Editing a nanobody against a Telmatospirillum TlpA family protein

A tryptophan lies just ahead of the Cys-Pro-Pro-Cys motif in the target, a TlpA family protein disulfide reductase from Telmatospirillum. Loops, helices and a strand nearby formed the rest of the site for a 113-residue nanobody. All structures and changes in binding described here were computed, and none was measured.

Target sequence: MTARWKRTLLAASLLLAAGAMPAAGPVAAAEPRTLPAITFLDRDGHTVTLDAFKGKVVILDFWATWCPPCREEFPQLDAMQGHLSEKGVVVVAVSVDRGGLKAVDRFFAETHVKNLDKYYDVSGASAHSLGIDGLPTTLVLDRQGREAARYVGYISWSSPETVALLQRLLAGG

Starting nanobody: DVQLQASGGGSVQAGGSLRLSCVASQNIFSSYNMGWYRQVPGSQRERVALIWDDRIIYAGSVEGRFTISRDNAKNSIYLQMNNLKPEDSAVYYCRAIYRGDYWGQGTQVTVSS

Predicted complex (target, then binder):
Amino acid sequence: MTARWKRTLLAASLLLAAGAMPAAGPVAAAEPRTLPAITFLDRDGHTVTLDAFKGKVVILDFWATWCPPCREEFPQLDAMQGHLSEKGVVVVAVSVDRGGLKAVDRFFAETHVKNLDKYYDVSGASAHSLGIDGLPTTLVLDRQGREAARYVGYISWSSPETVALLQRLLAGG
Amino acid sequence: DVQLQASGGGSVQAGGSLRLSCVASQNIFSSYNMGWYRQVPGSQRERVALIWDDRIIYAGSVEGRFTISRDNAKNSIYLQMNNLKPEDSAVYYCRAIYRGDYWGQGTQVTVSS
Repeated sequence: MTARWKRTLLAASLLLAAGAMPAAGPVAAAEPRTLPAITFLDRDGHTVTLDAFKGKVVILDFWATWCPPCREEFPQLDAMQGHLSEKGVVVVAVSVDRGGLKAVDRFFAETHVKNLDKYYDVSGASAHSLGIDGLPTTLVLDRQGREAARYVGYISWSSPETVALLQRLLAGG
Repeated sequence: DVQLQASGGGSVQAGGSLRLSCVASQNIFSSYNMGWYRQVPGSQRERVALIWDDRIIYAGSVEGRFTISRDNAKNSIYLQMNNLKPEDSAVYYCRAIYRGDYWGQGTQVTVSS
């Protein structure tokens, strides 16, 4: 029983989200990783930690309104939050705009975002703590808040790979 | 689909200067997600300088000696490297993040003592 889940995680080879990444040996994403503590703000200016989302599969997205591929990805993320919230998936999109909530508010109004909550970190310290050098970068966290996958750049969340990852994490991971 | 081409490396004596260039095949540097990395054989690539948003971040070992800049009209970023040290010898790579994560082929910098 135990050996099958390890092979499934490894065989799912989320390690091979390497379409945009330079390959330099094996991608080490077979085991979930504990993240350093990070904080960011919600729409009311309250401090949020990842503990607020434990028990759910988290799509943690770092973005900015000035980032064209971030803007291109955002309708997917908004639709996902609308379709998957009752299945135990939460999309946490953290803006690193220096304009903070004001920049996020303007973007949501202009693009008619319906389902996503507003999160932001003006300092960018949360992204820096996670080793994020560019945007968009998206982490998928298991229900214990551990990093199961990391994607740099734009991706399609309807791909068989990403759907399979989310299904596995929802089932037990 | 996006290609990055780094150039401007070479050999120089310690204390010298070099200017690296990176040209993108498409107009992507207006996205503000770009930088320079370097790698010594047997080590992982290390971040040298980043531009994202209106922020510029340098590695501590190069701060005050290296300057990253951007020319969107030429789809280019640059790394001006002054007061070079033997420890700066490496292959230098440019990187851009747009729809994907794109890396140049690299350009060798060799600093002799």

That tryptophan is the target's Trp66. Numbering runs sequentially along each chain, without an antibody scheme. Each candidate was made from, and compared with, the best design so far, called the incumbent.

Candidate 1. S30V changed a CDR1 serine with no steady target contact, and Y98F changed a CDR3 tyrosine resting on the target's Pro68 and Pro69. Versus the starting design, the pair was predicted to bind better and became the incumbent. Binder Phe98 lay against Pro69, Val30 made no lasting contact, and Trp52 gained the target's Ala127 and Ile132. Phenylalanine plausibly suits a nonpolar proline surface, though neither edit was isolated.

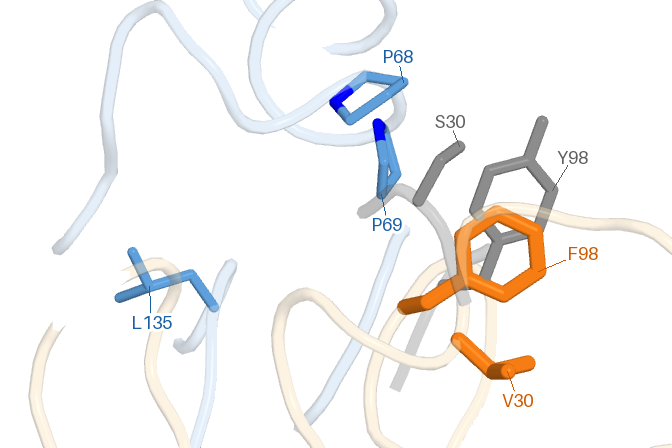
Y98F and S30V are shown with target Pro68, Pro69 and Leu135, with old side chains gray, new ones orange and target residues blue. Dashes in these pictures mark polar contacts in a single prediction; a bond that most other predictions lack is treated as absent in the text.

Candidate 2. L50H in CDR2 and R95H in CDR3 replaced a leucine touching the target's Asp133 and an arginine salt-bridged to it. With these edits, the binder was expected to grip far worse. No reliable pose emerged. Mostly neutral histidine may have replaced neither the packing nor the charge.

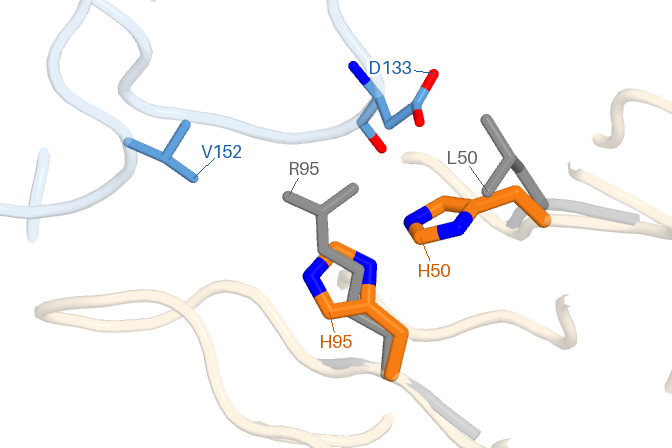
R95H and L50H are laid onto the earlier pose, with target Asp133 and Val152.

Candidate 3. R55L removed a CDR2 arginine that hydrogen-bonded to the backbone of target Val96 and Val122 and leaned on Arg98 despite their like charges. The variant gave a large loss in predicted affinity. Leucine only grazed the target's Ser123. Its side chain cannot donate hydrogen bonds, which probably mattered more than any relief from repulsion.

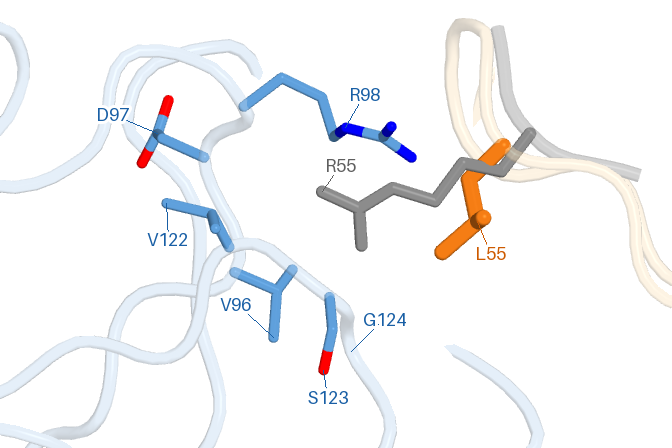
R55L is shown with target Val96, Arg98, Val122 and Ser123.

Candidate 4. D53I changed a CDR2 aspartate against the target's Trp66, and I97T changed a CDR3 isoleucine against its Asp133, Gly134 and Val152. Versus the incumbent, modelled binding was far worse. The binder could not be placed with confidence. Threonine may have been too polar for that patch, but either edit could have been responsible.

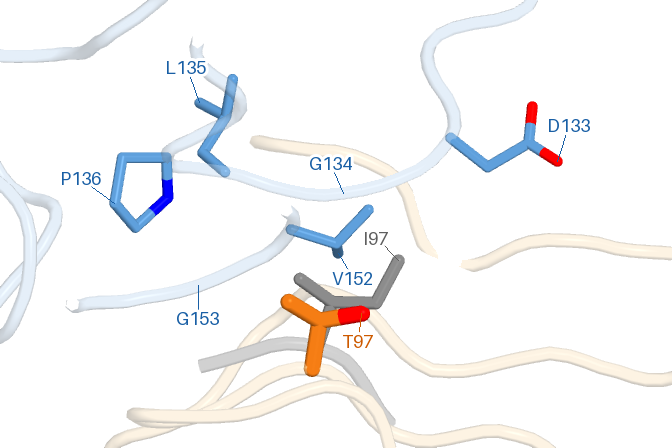
I97T is shown with target Asp133, Gly134 and Val152.

Candidate 5. I97V trimmed one carbon from the same isoleucine. With it, the binder was predicted to grip better and became the incumbent. Val97 kept the target's Gly134 and Val152. Binder Trp52 traded Ala127 and Ile132 for Trp66, His128 and Leu135, while binder Arg95 lost its salt bridge to Asp133. The smaller side chain perhaps let the surfaces settle together more comfortably.

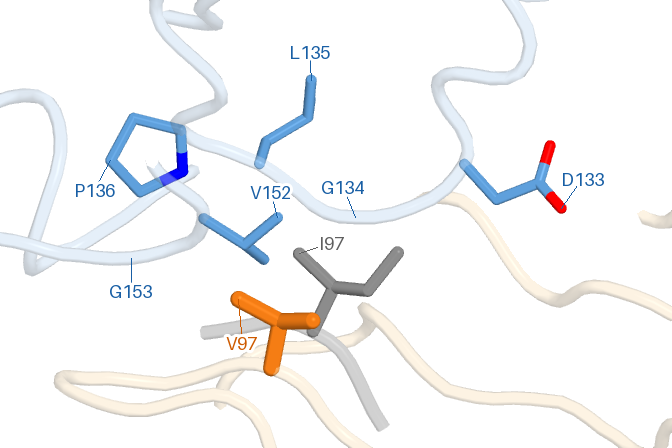
I97V is shown with target Asp133, Gly134 and Val152.

Candidate 6. I57D altered a CDR2 isoleucine against the target's His128, and V97L enlarged the valine on its Gly134 and Val152. Predicted affinity fell steeply, and no trustworthy pose remained. Leucine may have crowded the patch, or aspartate may have put a charge where packing was needed.

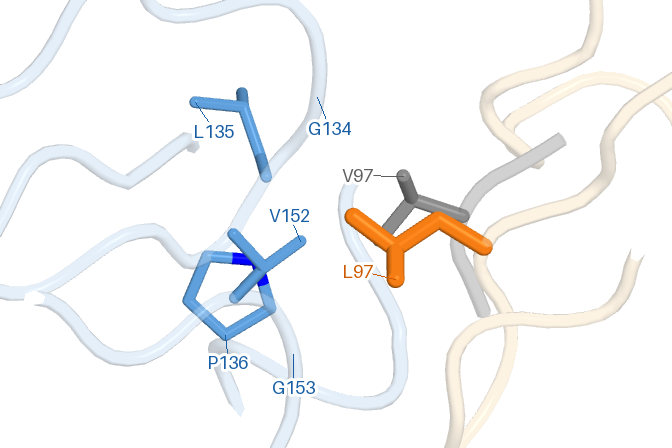
V97L is shown with target Gly134, Leu135 and Val152.

Candidate 7. R55I replaced the arginine bonded to the target's Val122 backbone, and R95E reversed a charge that now only brushed its Asp133, Gly134 and Val152. Versus the incumbent, the pair was computed to bind far worse. Its placement was uncertain. Isoleucine, like leucine, lacks arginine's donors, and glutamate may also have repelled Asp133.

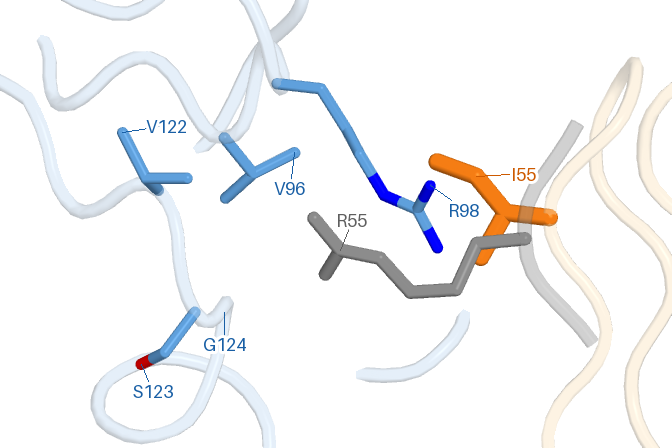
R55I is laid onto the earlier pose, with target Val96, Arg98 and Val122.

Candidate 8. D54Y replaced a CDR2 aspartate that had been salt-bridged to the target's Arg98 at the start but now hardly reached it. With this edit, the expected grip was far worse. Tyrosine found no steady partner. So faint a contact explains little, although the negative charge may have offset binder Arg55's closeness to Arg98.

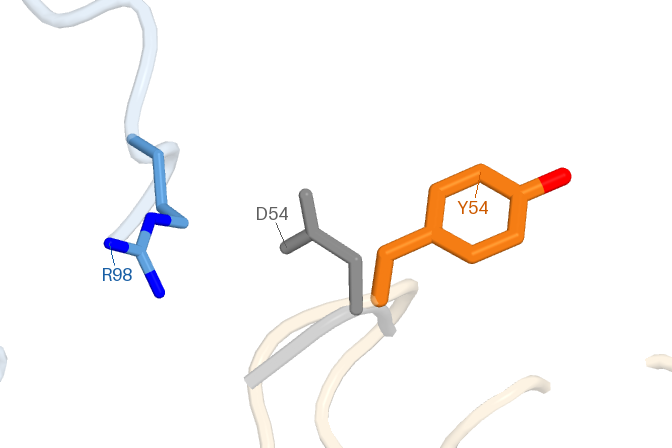
D54Y is shown with target Arg98.

Candidate 9. W52S shrank the CDR2 tryptophan that spanned the target's Trp66, Val96, His128, Asp133 and Leu135 and hydrogen-bonded to the Asp133 backbone. F98V shrank the ring on its Pro68 and Pro69. The result was a large predicted affinity loss. The pose shifted: Ser52 kept only Trp66, Val98 skimmed Pro69 and Leu135, and binder Asp54 bonded to Trp66 but neared the target's like-charged Asp97. Losing both rings probably removed too much packing.

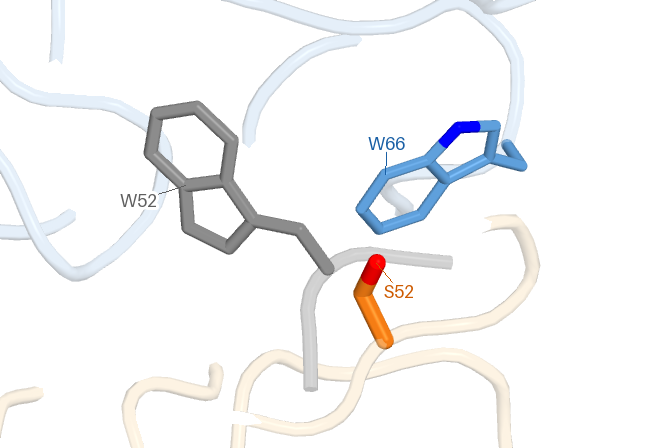
W52S is shown with target Trp66, the old binder laid onto the new pose.

Candidate 10. D101F replaced a CDR3 aspartate lying against the target's Val152. Versus the incumbent, predicted binding was far worse. No dependable pose was found. A ring beside valine sounds reasonable, and the contacts do not explain the loss; the aspartate may have supported the loop's shape.

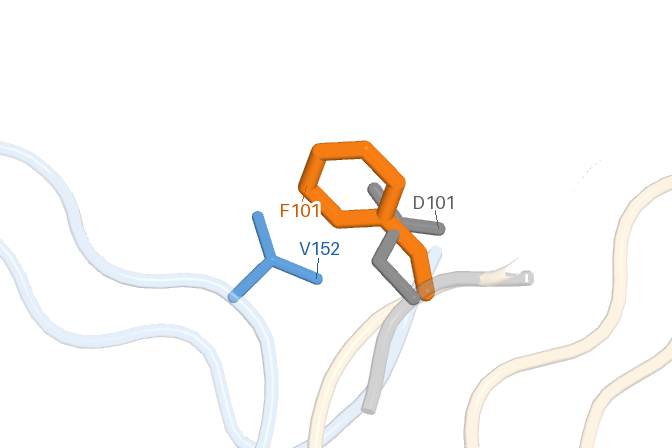
D101F is laid onto the earlier pose, with target Val152.

Candidate 11. I57F enlarged the isoleucine against the target's His128. R99Y replaced a CDR3 arginine that salt-bridged to its Glu72 and met Tyr154 through packing and a backbone hydrogen bond. With both, the modelled grip was better, making this the incumbent. Tyr99 kept the Tyr154 contacts, hydrogen-bonded to Glu72 and added Pro69. Phe57 stayed on His128, while binder Arg47 lost its hydrogen bond there. Either ring may have improved the packing.

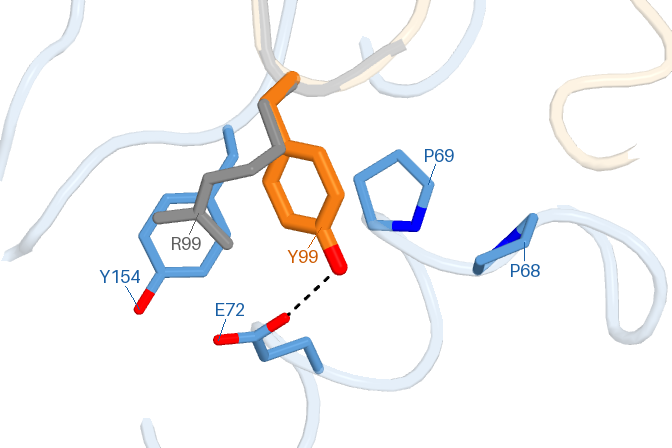
R99Y is shown with target Pro68, Pro69, Glu72 and Tyr154.

Candidate 12. W52D replaced the broadly packed tryptophan, and D54N neutralized the aspartate, which was again salt-bridged to the target's Arg98. The variant showed a large drop in computed affinity. It had no convincing pose. Besides giving up packing and a salt bridge, it likely brought a negative charge near the target's Asp133.

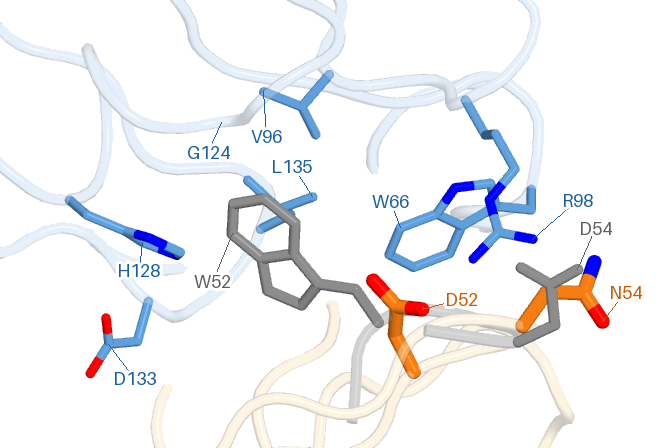
W52D and D54N are laid onto the earlier pose, with target Trp66, Arg98, His128 and Asp133.

Candidate 13. Y99H changed the tyrosine touching the target's Pro69, Glu72 and Tyr154, and D101A shortened the aspartate on its Val152. Versus the incumbent, the pair was predicted to bind far worse. His99 retained both hydrogen bonds but no longer packed on Glu72, and Ala101 scarcely reached Val152. Binder Arg47 and Trp52 left the target's His128, suggesting a wider loosening.

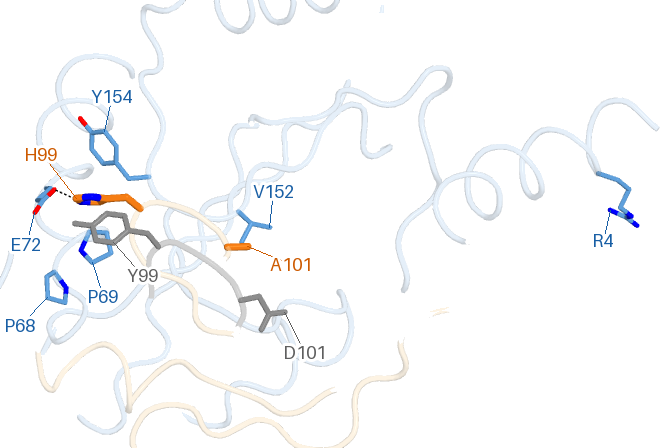
Y99H and D101A are shown with target Pro69, Glu72, Val152 and Tyr154.

Candidate 14. Y99N changed that tyrosine alone. With it, the binder was expected to grip worse. Asparagine still touched the target's Tyr154 but lost Pro69, Glu72 and the backbone hydrogen bond, probably because it was too short to span them.

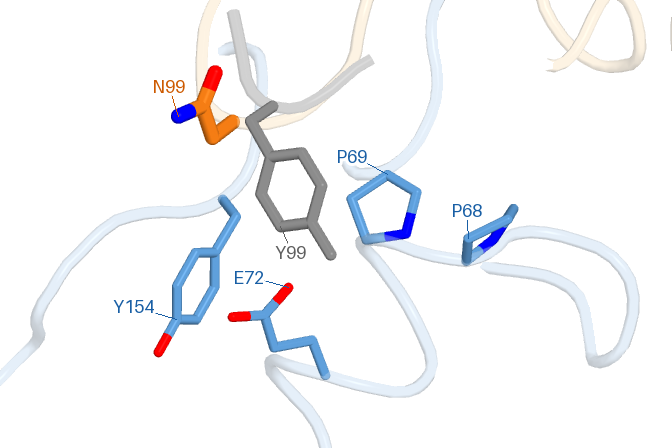
Y99N is shown with target Pro69, Glu72 and Tyr154.

Candidate 15. R95Q neutralized the arginine brushing the target's Asp133, Gly134 and Val152, and F98Y restored the hydroxyl to the ring on its prolines. The variant lost predicted affinity. Gln95 had no steady contact, while Tyr98 kept Pro68 and Pro69. Weaker attraction to Asp133 or an ill-suited hydroxyl could account for this.

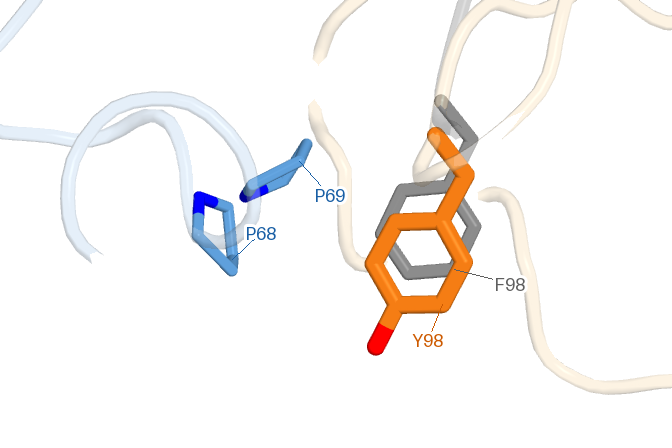
F98Y is shown with target Pro68 and Pro69.

Candidate 16. F57T removed the ring on the target's His128, and D101Q changed the aspartate on its Val152. Versus the incumbent, computed binding was far worse. Gln101 kept Val152, but Thr57 barely reached His128, and binder Arg47 and Trp52 lost it. Packing around that histidine may have mattered, as may the missing charge.

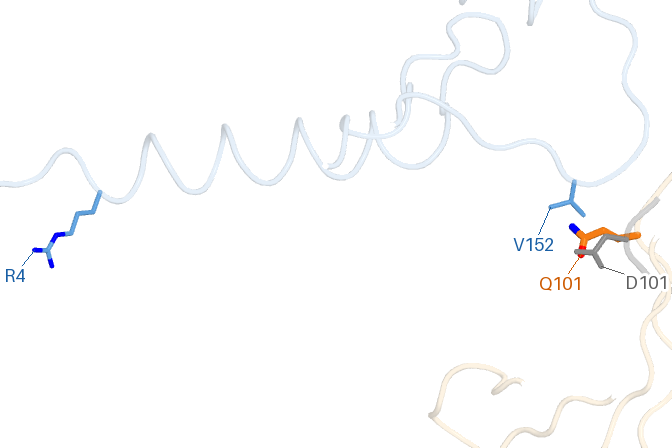
D101Q is shown with target Arg4 and Val152.

Candidate 17. N33V replaced a CDR1 asparagine that touched the target's Gly134 and hydrogen-bonded to its Leu135 backbone, while D101N neutralized the aspartate on Val152. With these edits, the predicted grip was far worse. No pose could be trusted. Valine cannot make that hydrogen bond, though the lost charge might also have contributed.

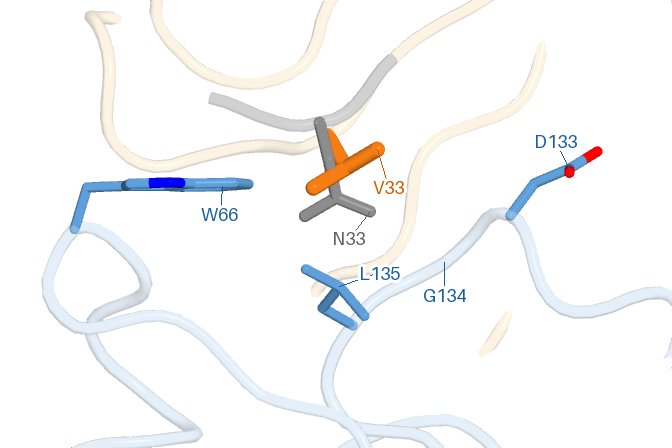
N33V is laid onto the earlier pose, with target Gly134 and Leu135.

The best design overall was candidate 11, carrying S30V, I57F, I97V, Y98F and R99Y. It was predicted to bind far better than the start, with a confidently modelled interface.

Final sequence: DVQLQASGGGSVQAGGSLRLSCVASQNIFVSYNMGWYRQVPGSQRERVALIWDDRIFYAGSVEGRFTISRDNAKNSIYLQMNNLKPEDSAVYYCRAVFYGDYWGQGTQVTVSS

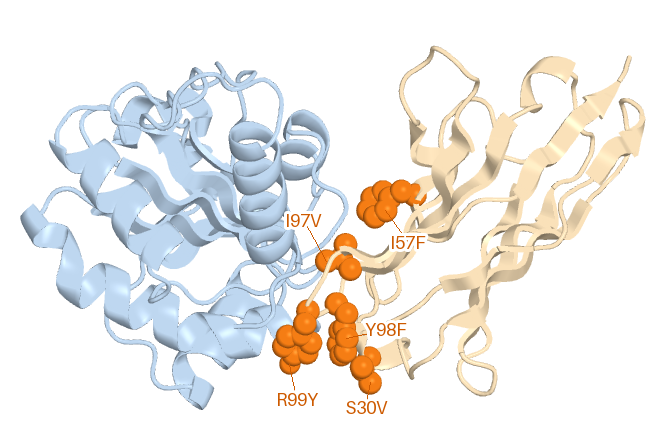
The final complex is shown with the target pale blue, the binder pale orange and side chains differing from the start as orange spheres.

Against this target, the predictions favored a broad aromatic, binder Trp52, reaching from the target's Trp66 to His128 and Leu135. Binder Arg55 supplied backbone hydrogen bonds, with Asp54 beside it facing the target's Arg98. Small, nonpolar Val97 suited the target's Gly134 and Val152. The rings of binder Phe57, Phe98 and Tyr99 covered His128, the prolines and the Glu72 and Tyr154 pair, respectively, although each arrived with another edit. Binder Asn33 bonded to the Leu135 backbone, and framework Tyr37 and Arg47 held the target's Asp133.

The predictions argued against leucine at binder position 55, tyrosine at 54, asparagine at 99 and phenylalanine at 101, each tried alone. Paired edits also counselled against shrinking Trp52, removing Arg95's charge or otherwise replacing Asp101, with less certain attribution.